Designing a minibinder against a bacterial PX domain-containing protein

We start with a helical minibinder of 82 residues, set against a bacterial PX domain-containing protein, or possibly one domain of it. Every structure and every effect on binding here comes from computation, and none is measured.

The target sequence: MEKTYIDFTDLQTLLFERKQIVDLIDNSELWRQIPLPHRFAIVESSEFVTLMGESFTEHARHMLENEIEAMVATIH

The starting design: PSEREIARMSSVTAKRVVELVRKGGDGKGVLKDALENNGVYMPDDTLDKVIAIAQTMVDNGDERKAFDYIFNVLYVSIVKAQ

The binder's loop from Gly39 to Pro43 lies along the target's N-terminal stretch, making backbone hydrogen bonds to Thr4 and Ile6. From the binder's third helix, Thr46, Lys49 and Ile53 gather around the target's Phe8. On its fourth helix, Val73, Val76 and Lys80 meet the target's Leu11, Leu14 and Leu15, while Asn72 and Tyr75 reach Arg18. Each round makes swaps in the binder and is compared with the running best, initially this design.

Round 1. Val40His+Thr46Tyr+Val76Met is predicted to impair binding severely. No reliable pose emerges, so we can reason only from the old contacts: Val40 on the target's Ile6, Thr46 at Asp7 and Phe8, and Val76 against Leu14, Leu15 and Arg18. All three replacements are larger, which may crowd a close fit.

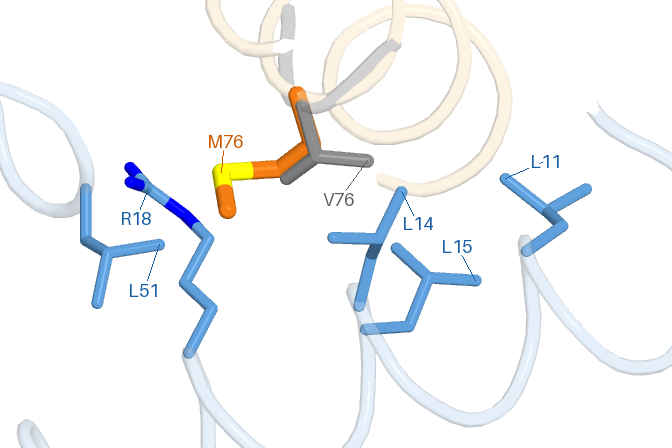
Val76Met is overlaid on the earlier pose near the target's Leu14, Leu15 and Arg18, with the old side chain gray, the new one orange and target residues blue. These views use one predicted model apiece and draw its polar contacts as dashes; only those that persist from model to model count as bonds in the text.

Round 2. With Pro43Tyr+Tyr75Gln+Val76Glu, the predicted effect is negative. The variant cannot be placed with confidence. Putting a charge beside the target's leucines is plausibly costly, but the swaps also remove Pro43 from the target's Tyr5 and Asp7, and the Tyr75 ring from Arg18.

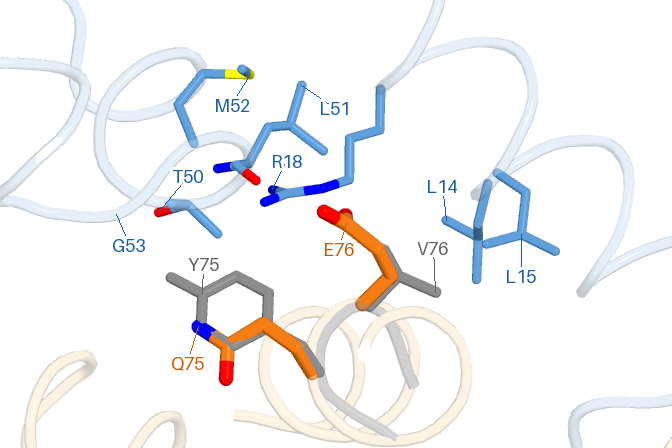
Val76Glu and Tyr75Gln are overlaid on the earlier pose near the target's Leu14, Arg18 and Thr50.

Round 3. Thr46Arg+Val76Ser has a strongly negative predicted effect. Again the pose is uncertain. Arginine may be too long to reproduce the hydrogen bond from Thr46 to the backbone of the target's Phe8, and serine offers the leucines little nonpolar surface.

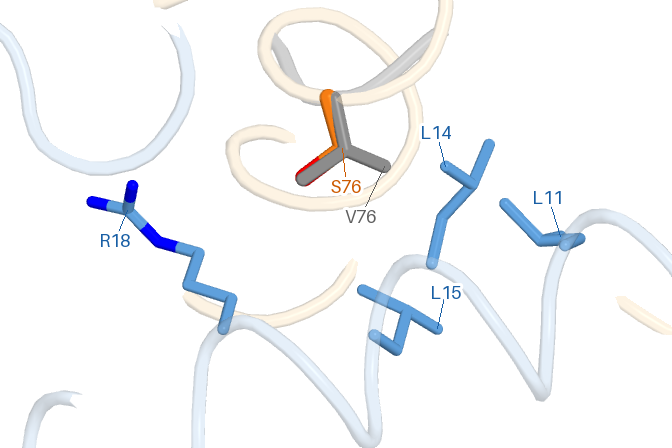
Val76Ser is overlaid on the earlier pose among the target's Leu11, Leu14, Leu15 and Arg18.

Round 4. Glu3Ser is predicted to improve binding greatly. The glutamate had no lasting contact, whereas serine grazes the target's Val49, Thr50 and Glu54. The binder's Tyr75 and Val76 lose contact with Arg18, and Tyr75 now hydrogen-bonds to the backbone of Thr50 and rests against Gly53. Removing a negative charge near Glu54 probably lets this side settle closer. This becomes the running best.

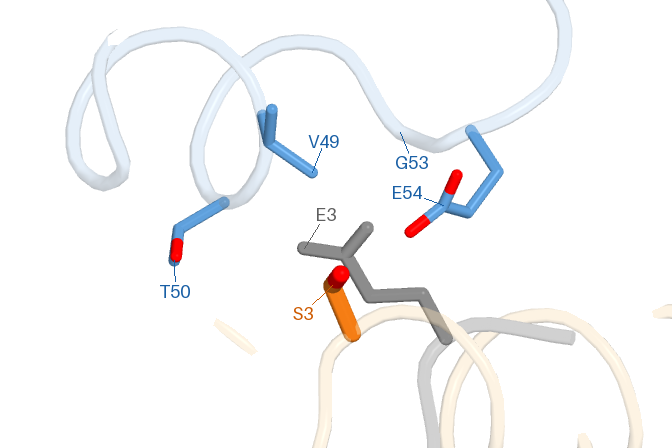
Glu3Ser is shown beside the target's Val49, Thr50, Gly53 and Glu54.

Round 5. Gly39Pro is predicted to impair binding. Proline keeps the backbone bond to the target's Thr4 and adds contact with Lys3, while the binder's Val76 regains Arg18 and Ala81 meets Thr4. However, Glu36 loses Lys3 and Tyr75 loses Gly53. That trade may be unfavorable, though the contacts do not settle it, and we leave the swap out.

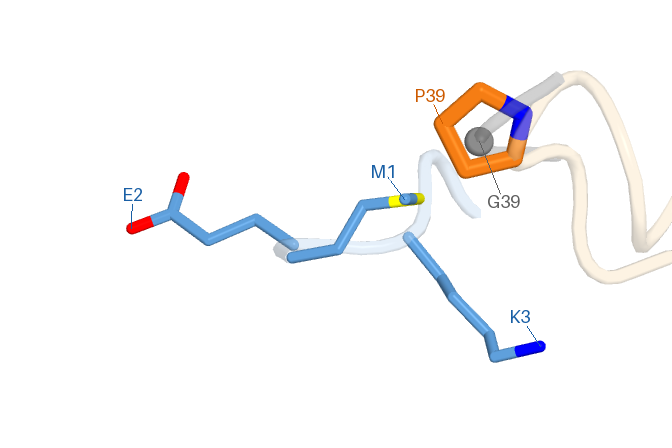
Gly39Pro is shown with the target's Met1, Glu2 and Lys3.

Round 6. For Arg22Lys+Glu36Asp+Ile53Met, the predicted effect is negative. Asp36 forms a salt bridge with the target's Lys3, where glutamate only lay against it. Met53 gives up the contact with Phe8, and position 22 stays clear of the target. A new salt bridge, then, does not guarantee a better design.

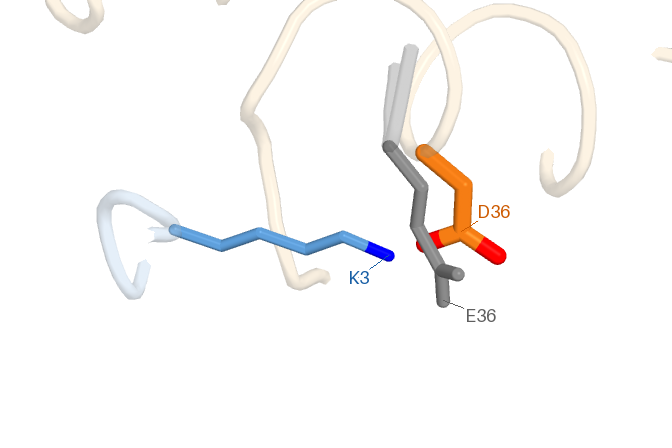
Glu36Asp is shown next to the target's Lys3.

Round 7. Gly39Gln+Pro43Ala+Ala81Val is predicted to impair binding. Gln39 reaches the target's Met1, Val81 sits more firmly on Thr4, and the binder's Met42 finds Leu11. But Ala43 no longer covers Tyr5 and Asp7, and the target's Lys3, Ile6 and Asp7 lose contact with Glu36, Lys80 and Thr46, respectively. Without the proline ring, the loop may sit less snugly.

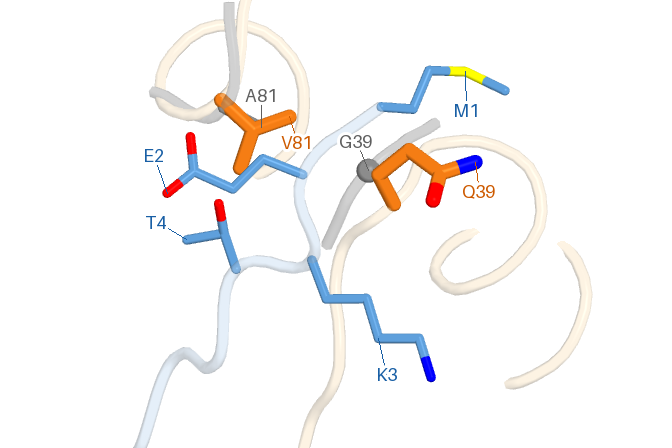
Gly39Gln and Ala81Val are shown along the target's Met1 to Thr4.

Round 8. The predicted effect of Tyr41Phe+Asn72Val+Val76Ile is strongly negative. We have no dependable pose to inspect. Tyr41, which lay against the target's Lys3 and Tyr5, loses its hydroxyl, valine cannot make the hydrogen bond Asn72 gave Arg18, and isoleucine adds bulk at Leu14 and Leu15. Any of these could be responsible.

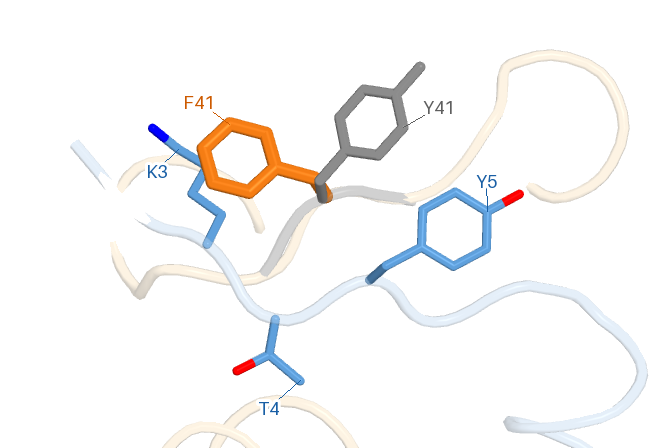
Tyr41Phe is overlaid on the earlier pose beside the target's Lys3, Thr4 and Tyr5.

Round 9. Glu36Trp+Pro43Asn+Tyr69Leu is predicted to impair binding sharply. The binder's position becomes doubtful. The swaps remove an acid beside the target's Lys3, the proline on Tyr5 and Asp7, and a ring that skimmed Phe8 and Leu15. Every replacement of Pro43 so far has fared poorly, though always alongside other swaps.

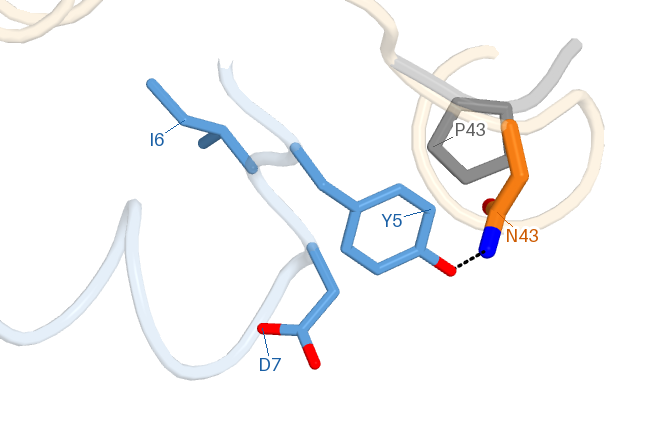
Pro43Asn is shown with the target's Tyr5, Ile6 and Asp7.

Round 10. Ser3Ala+Val79Ser brings a large negative predicted effect. Ala3 still brushes the target's Val49 and Glu54 but no longer Thr50, Ser79 touches Thr50 as lightly as valine did, and the binder's Val76 regains Arg18. These modest changes do not explain so large a drop.

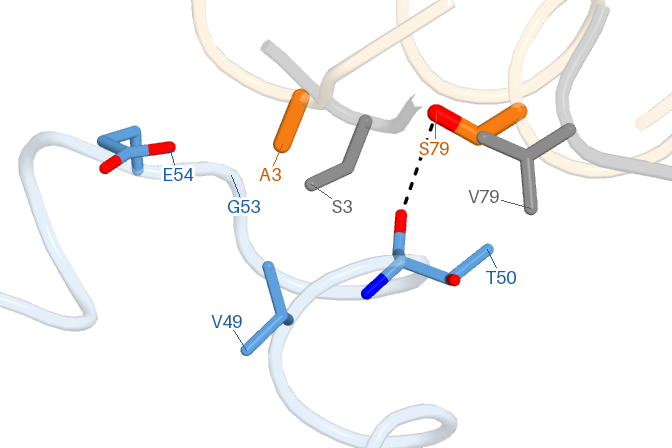
Ser3Ala and Val79Ser are shown near the target's Val49, Thr50 and Glu54.

Round 11. Val73Ile+Ala81His is predicted to impair binding heavily. No convincing pose results. Val73 sat against the target's Leu11 and Ala81 just reached Thr4, so both sites may be short of room for these larger side chains.

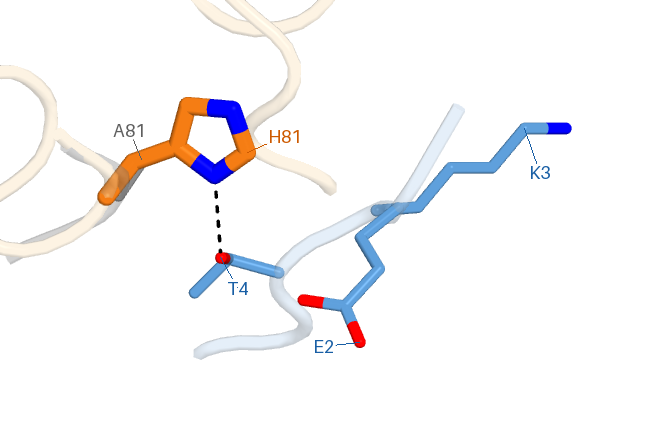
Ala81His is shown near the target's Glu2, Lys3 and Thr4.

Round 12. With Arg4Asn+Lys49Phe, the predicted effect is strongly negative. In the running best, the binder's Arg4 forms a salt bridge with the target's Glu54. Asparagine, short and neutral, loses that contact, and Tyr75 slips off Gly53. Phe49 meets Phe8 just as lysine did, so the lost charge pair is the likelier cause.

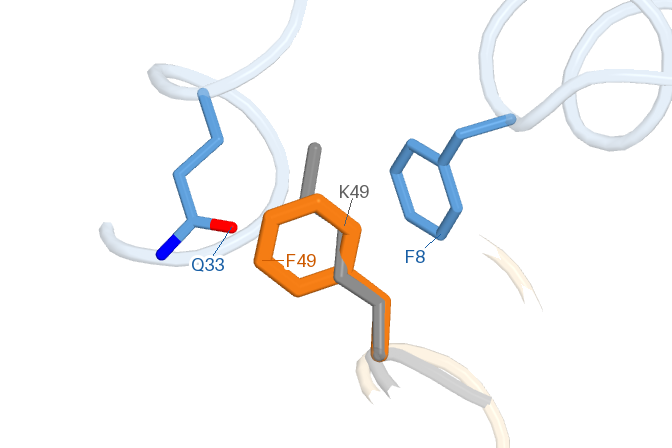
Lys49Phe is shown near the target's Phe8 and Gln33, with the old binder overlaid on the new pose.

Round 13. Ser3Val+Val40Trp+Thr46Ile is predicted to impair binding by a wide margin. The pose is unresolved. Tryptophan is far bulkier than the valine on the target's Ile6, and neither Val3 nor Ile46 keeps a hydroxyl, which at position 46 probably supplied the bond to the Phe8 backbone.

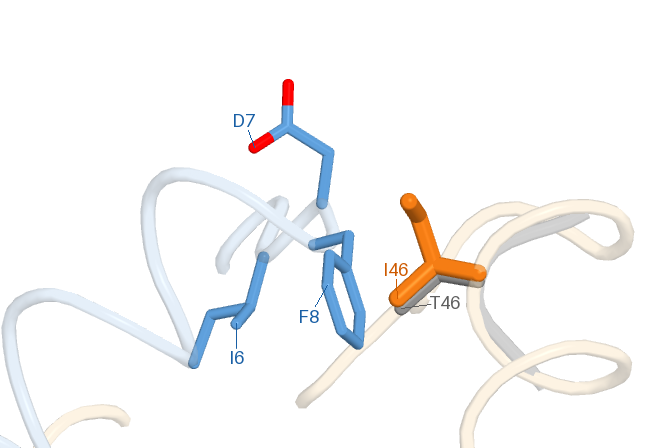
Thr46Ile is overlaid on the earlier pose beside the target's Ile6, Asp7 and Phe8.

Round 14. For Ala7Ser+Gly39Pro, the predicted effect is positive. Ser7 lightly touches the target's Gly53 and Glu54, which alanine did not, and the binder's Ser3 now rests on Val49 and hydrogen-bonds to its backbone. Pro39 covers Met1 and Lys3 and keeps the bond to Thr4. The binder's Ala81 gains Thr4, while Glu36 loses Lys3. Since proline alone was unfavorable in round 5, Ser7 appears to tip the balance, though we never see it on its own. Both swaps join the running best.

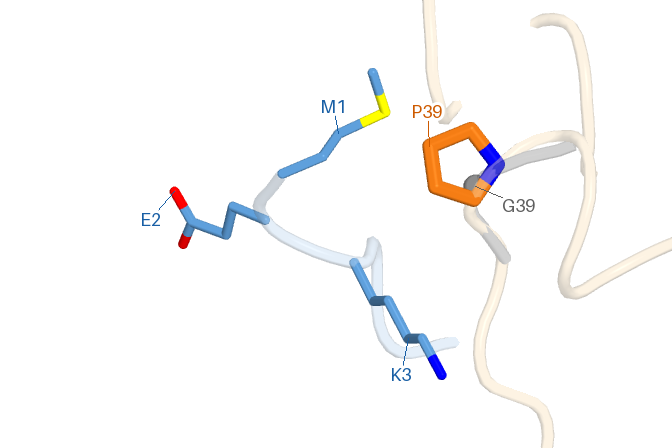
Gly39Pro is shown beside the target's Met1, Glu2 and Lys3.

Round 15. Thr46Arg, this time alone, is predicted to impair binding drastically. No trustworthy pose remains, and here we can attribute that to one swap. Threonine fits against the target's Asp7 and Phe8 while bonding to the Phe8 backbone. Arginine probably cannot fit there, even with the acidic Asp7 nearby.

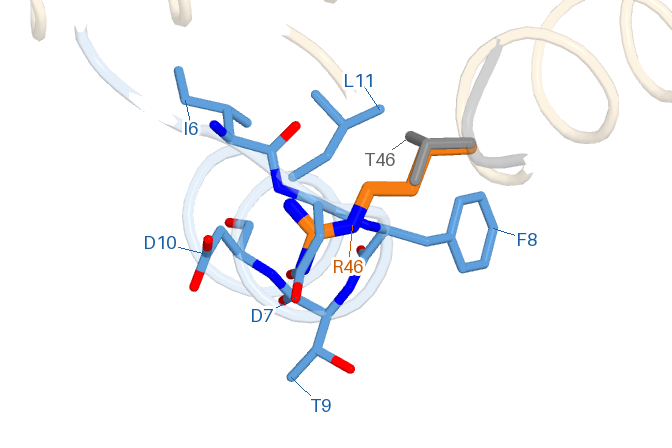
Thr46Arg is overlaid on the earlier pose along the target's Ile6 to Leu11.

Round 16. Ser7Tyr+Pro39Gln+Ala81Gln has a strongly negative predicted effect. New contacts do appear: Tyr7 hydrogen-bonds to the target's Ser55, Gln81 bonds to the Glu2 backbone, and the binder's Met42 and Val79 gain packing. But Ser3 loses its hold on Val49, Gln39 misses Lys3, and Pro43 leaves Tyr5. The bulky tyrosine may push the first helix out of place.

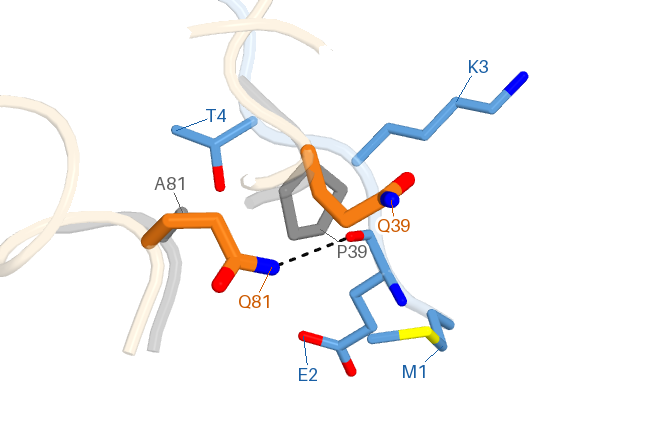
Pro39Gln and Ala81Gln are shown along the target's Met1 to Thr4.

Round 17. Glu19Asp is predicted to leave binding essentially unchanged. Neither side chain makes a steady contact with the target, and the charge is preserved, so this is unsurprising. The running best keeps its glutamate.

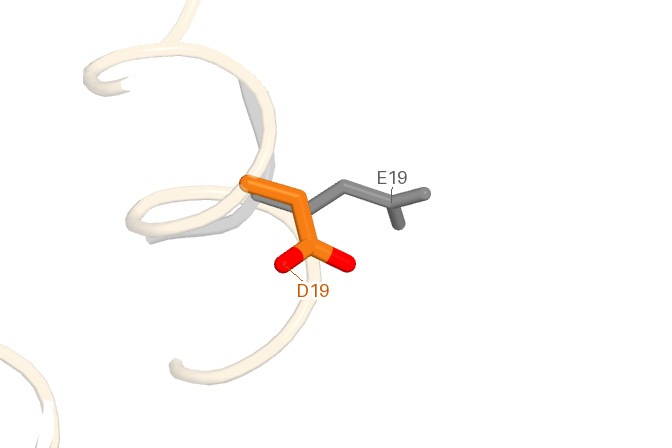
Glu19Asp is shown with no target residue close enough to draw.

Round 18. Met9Ile+Val50Thr+Ile53Val is predicted to improve binding. Position 9 stays off the target, Thr50 grazes the target's Leu11 as valine did, and Val53 gives up Phe8. The binder's Met42 gains Leu11, while Val76 loses Leu15. These contacts do not clearly explain the gain, which may come from packing within the binder. All three swaps are carried forward.

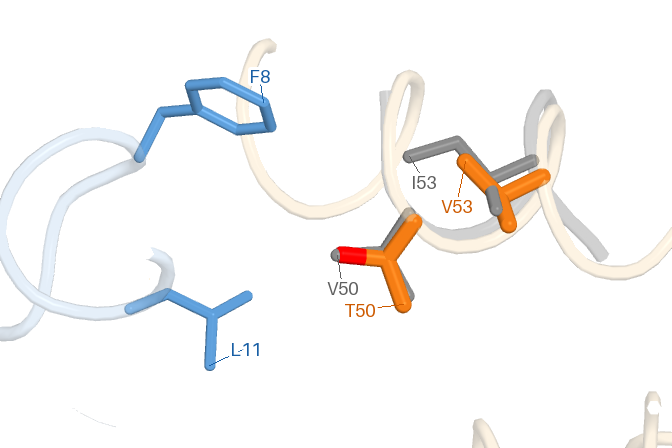
Val50Thr and Ile53Val are shown near the target's Phe8 and Leu11.

The overall best design is therefore Glu3Ser+Ala7Ser+Met9Ile+Gly39Pro+Val50Thr+Ile53Val. It is predicted to bind far better than the start, with a confidently modelled interface.

The final sequence: PSSREISRISSVTAKRVVELVRKGGDGKGVLKDALENNPVYMPDDTLDKTIAVAQTMVDNGDERKAFDYIFNVLYVSIVKAQ

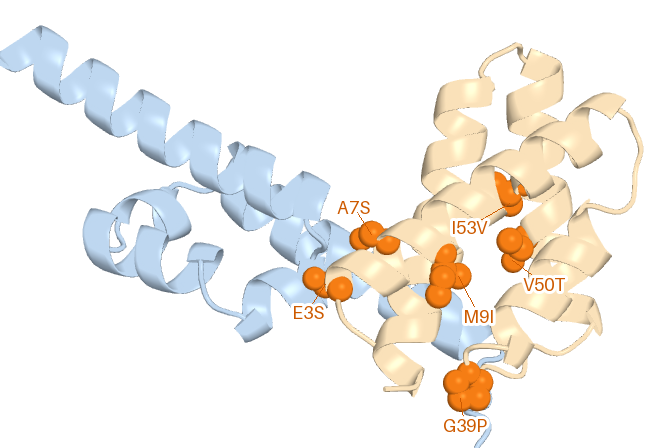
The final complex shows the target in pale blue and the binder in pale orange, with side chains that differ from the start as orange spheres.

So what does this target want? The predictions favor a binder loop that pairs backbone to backbone with the target's Thr4 and Ile6, with compact Val40 on Ile6, and the rings of Tyr41 and Pro43 on Tyr5. The binder's acidic Glu36 pairs with Lys3 in the final model. At position 46 they favor threonine, small and able to bond to the backbone of the target's Phe8, with the aliphatic stretch of Lys49 alongside. The target's Leu11 and Leu14 take modest nonpolar side chains, supplied by the binder's Met42, Val73 and Val76, helped by the long chain of Lys80.

Around the target's Val49 to Glu54, the predictions favor small serines at binder positions 3 and 7, a positive Arg4 for Glu54, and Tyr75 bonding to the backbone of Thr50 and Gly53. Pro39 is favored only in company with Ser7.

The clearest things to avoid are glutamate at binder position 3 and arginine at 46. Bulk at 7, 40 or 73, and any replacement of Arg4, Pro43 or Val76, also look unfavorable in the predictions, although that evidence comes only from combined swaps.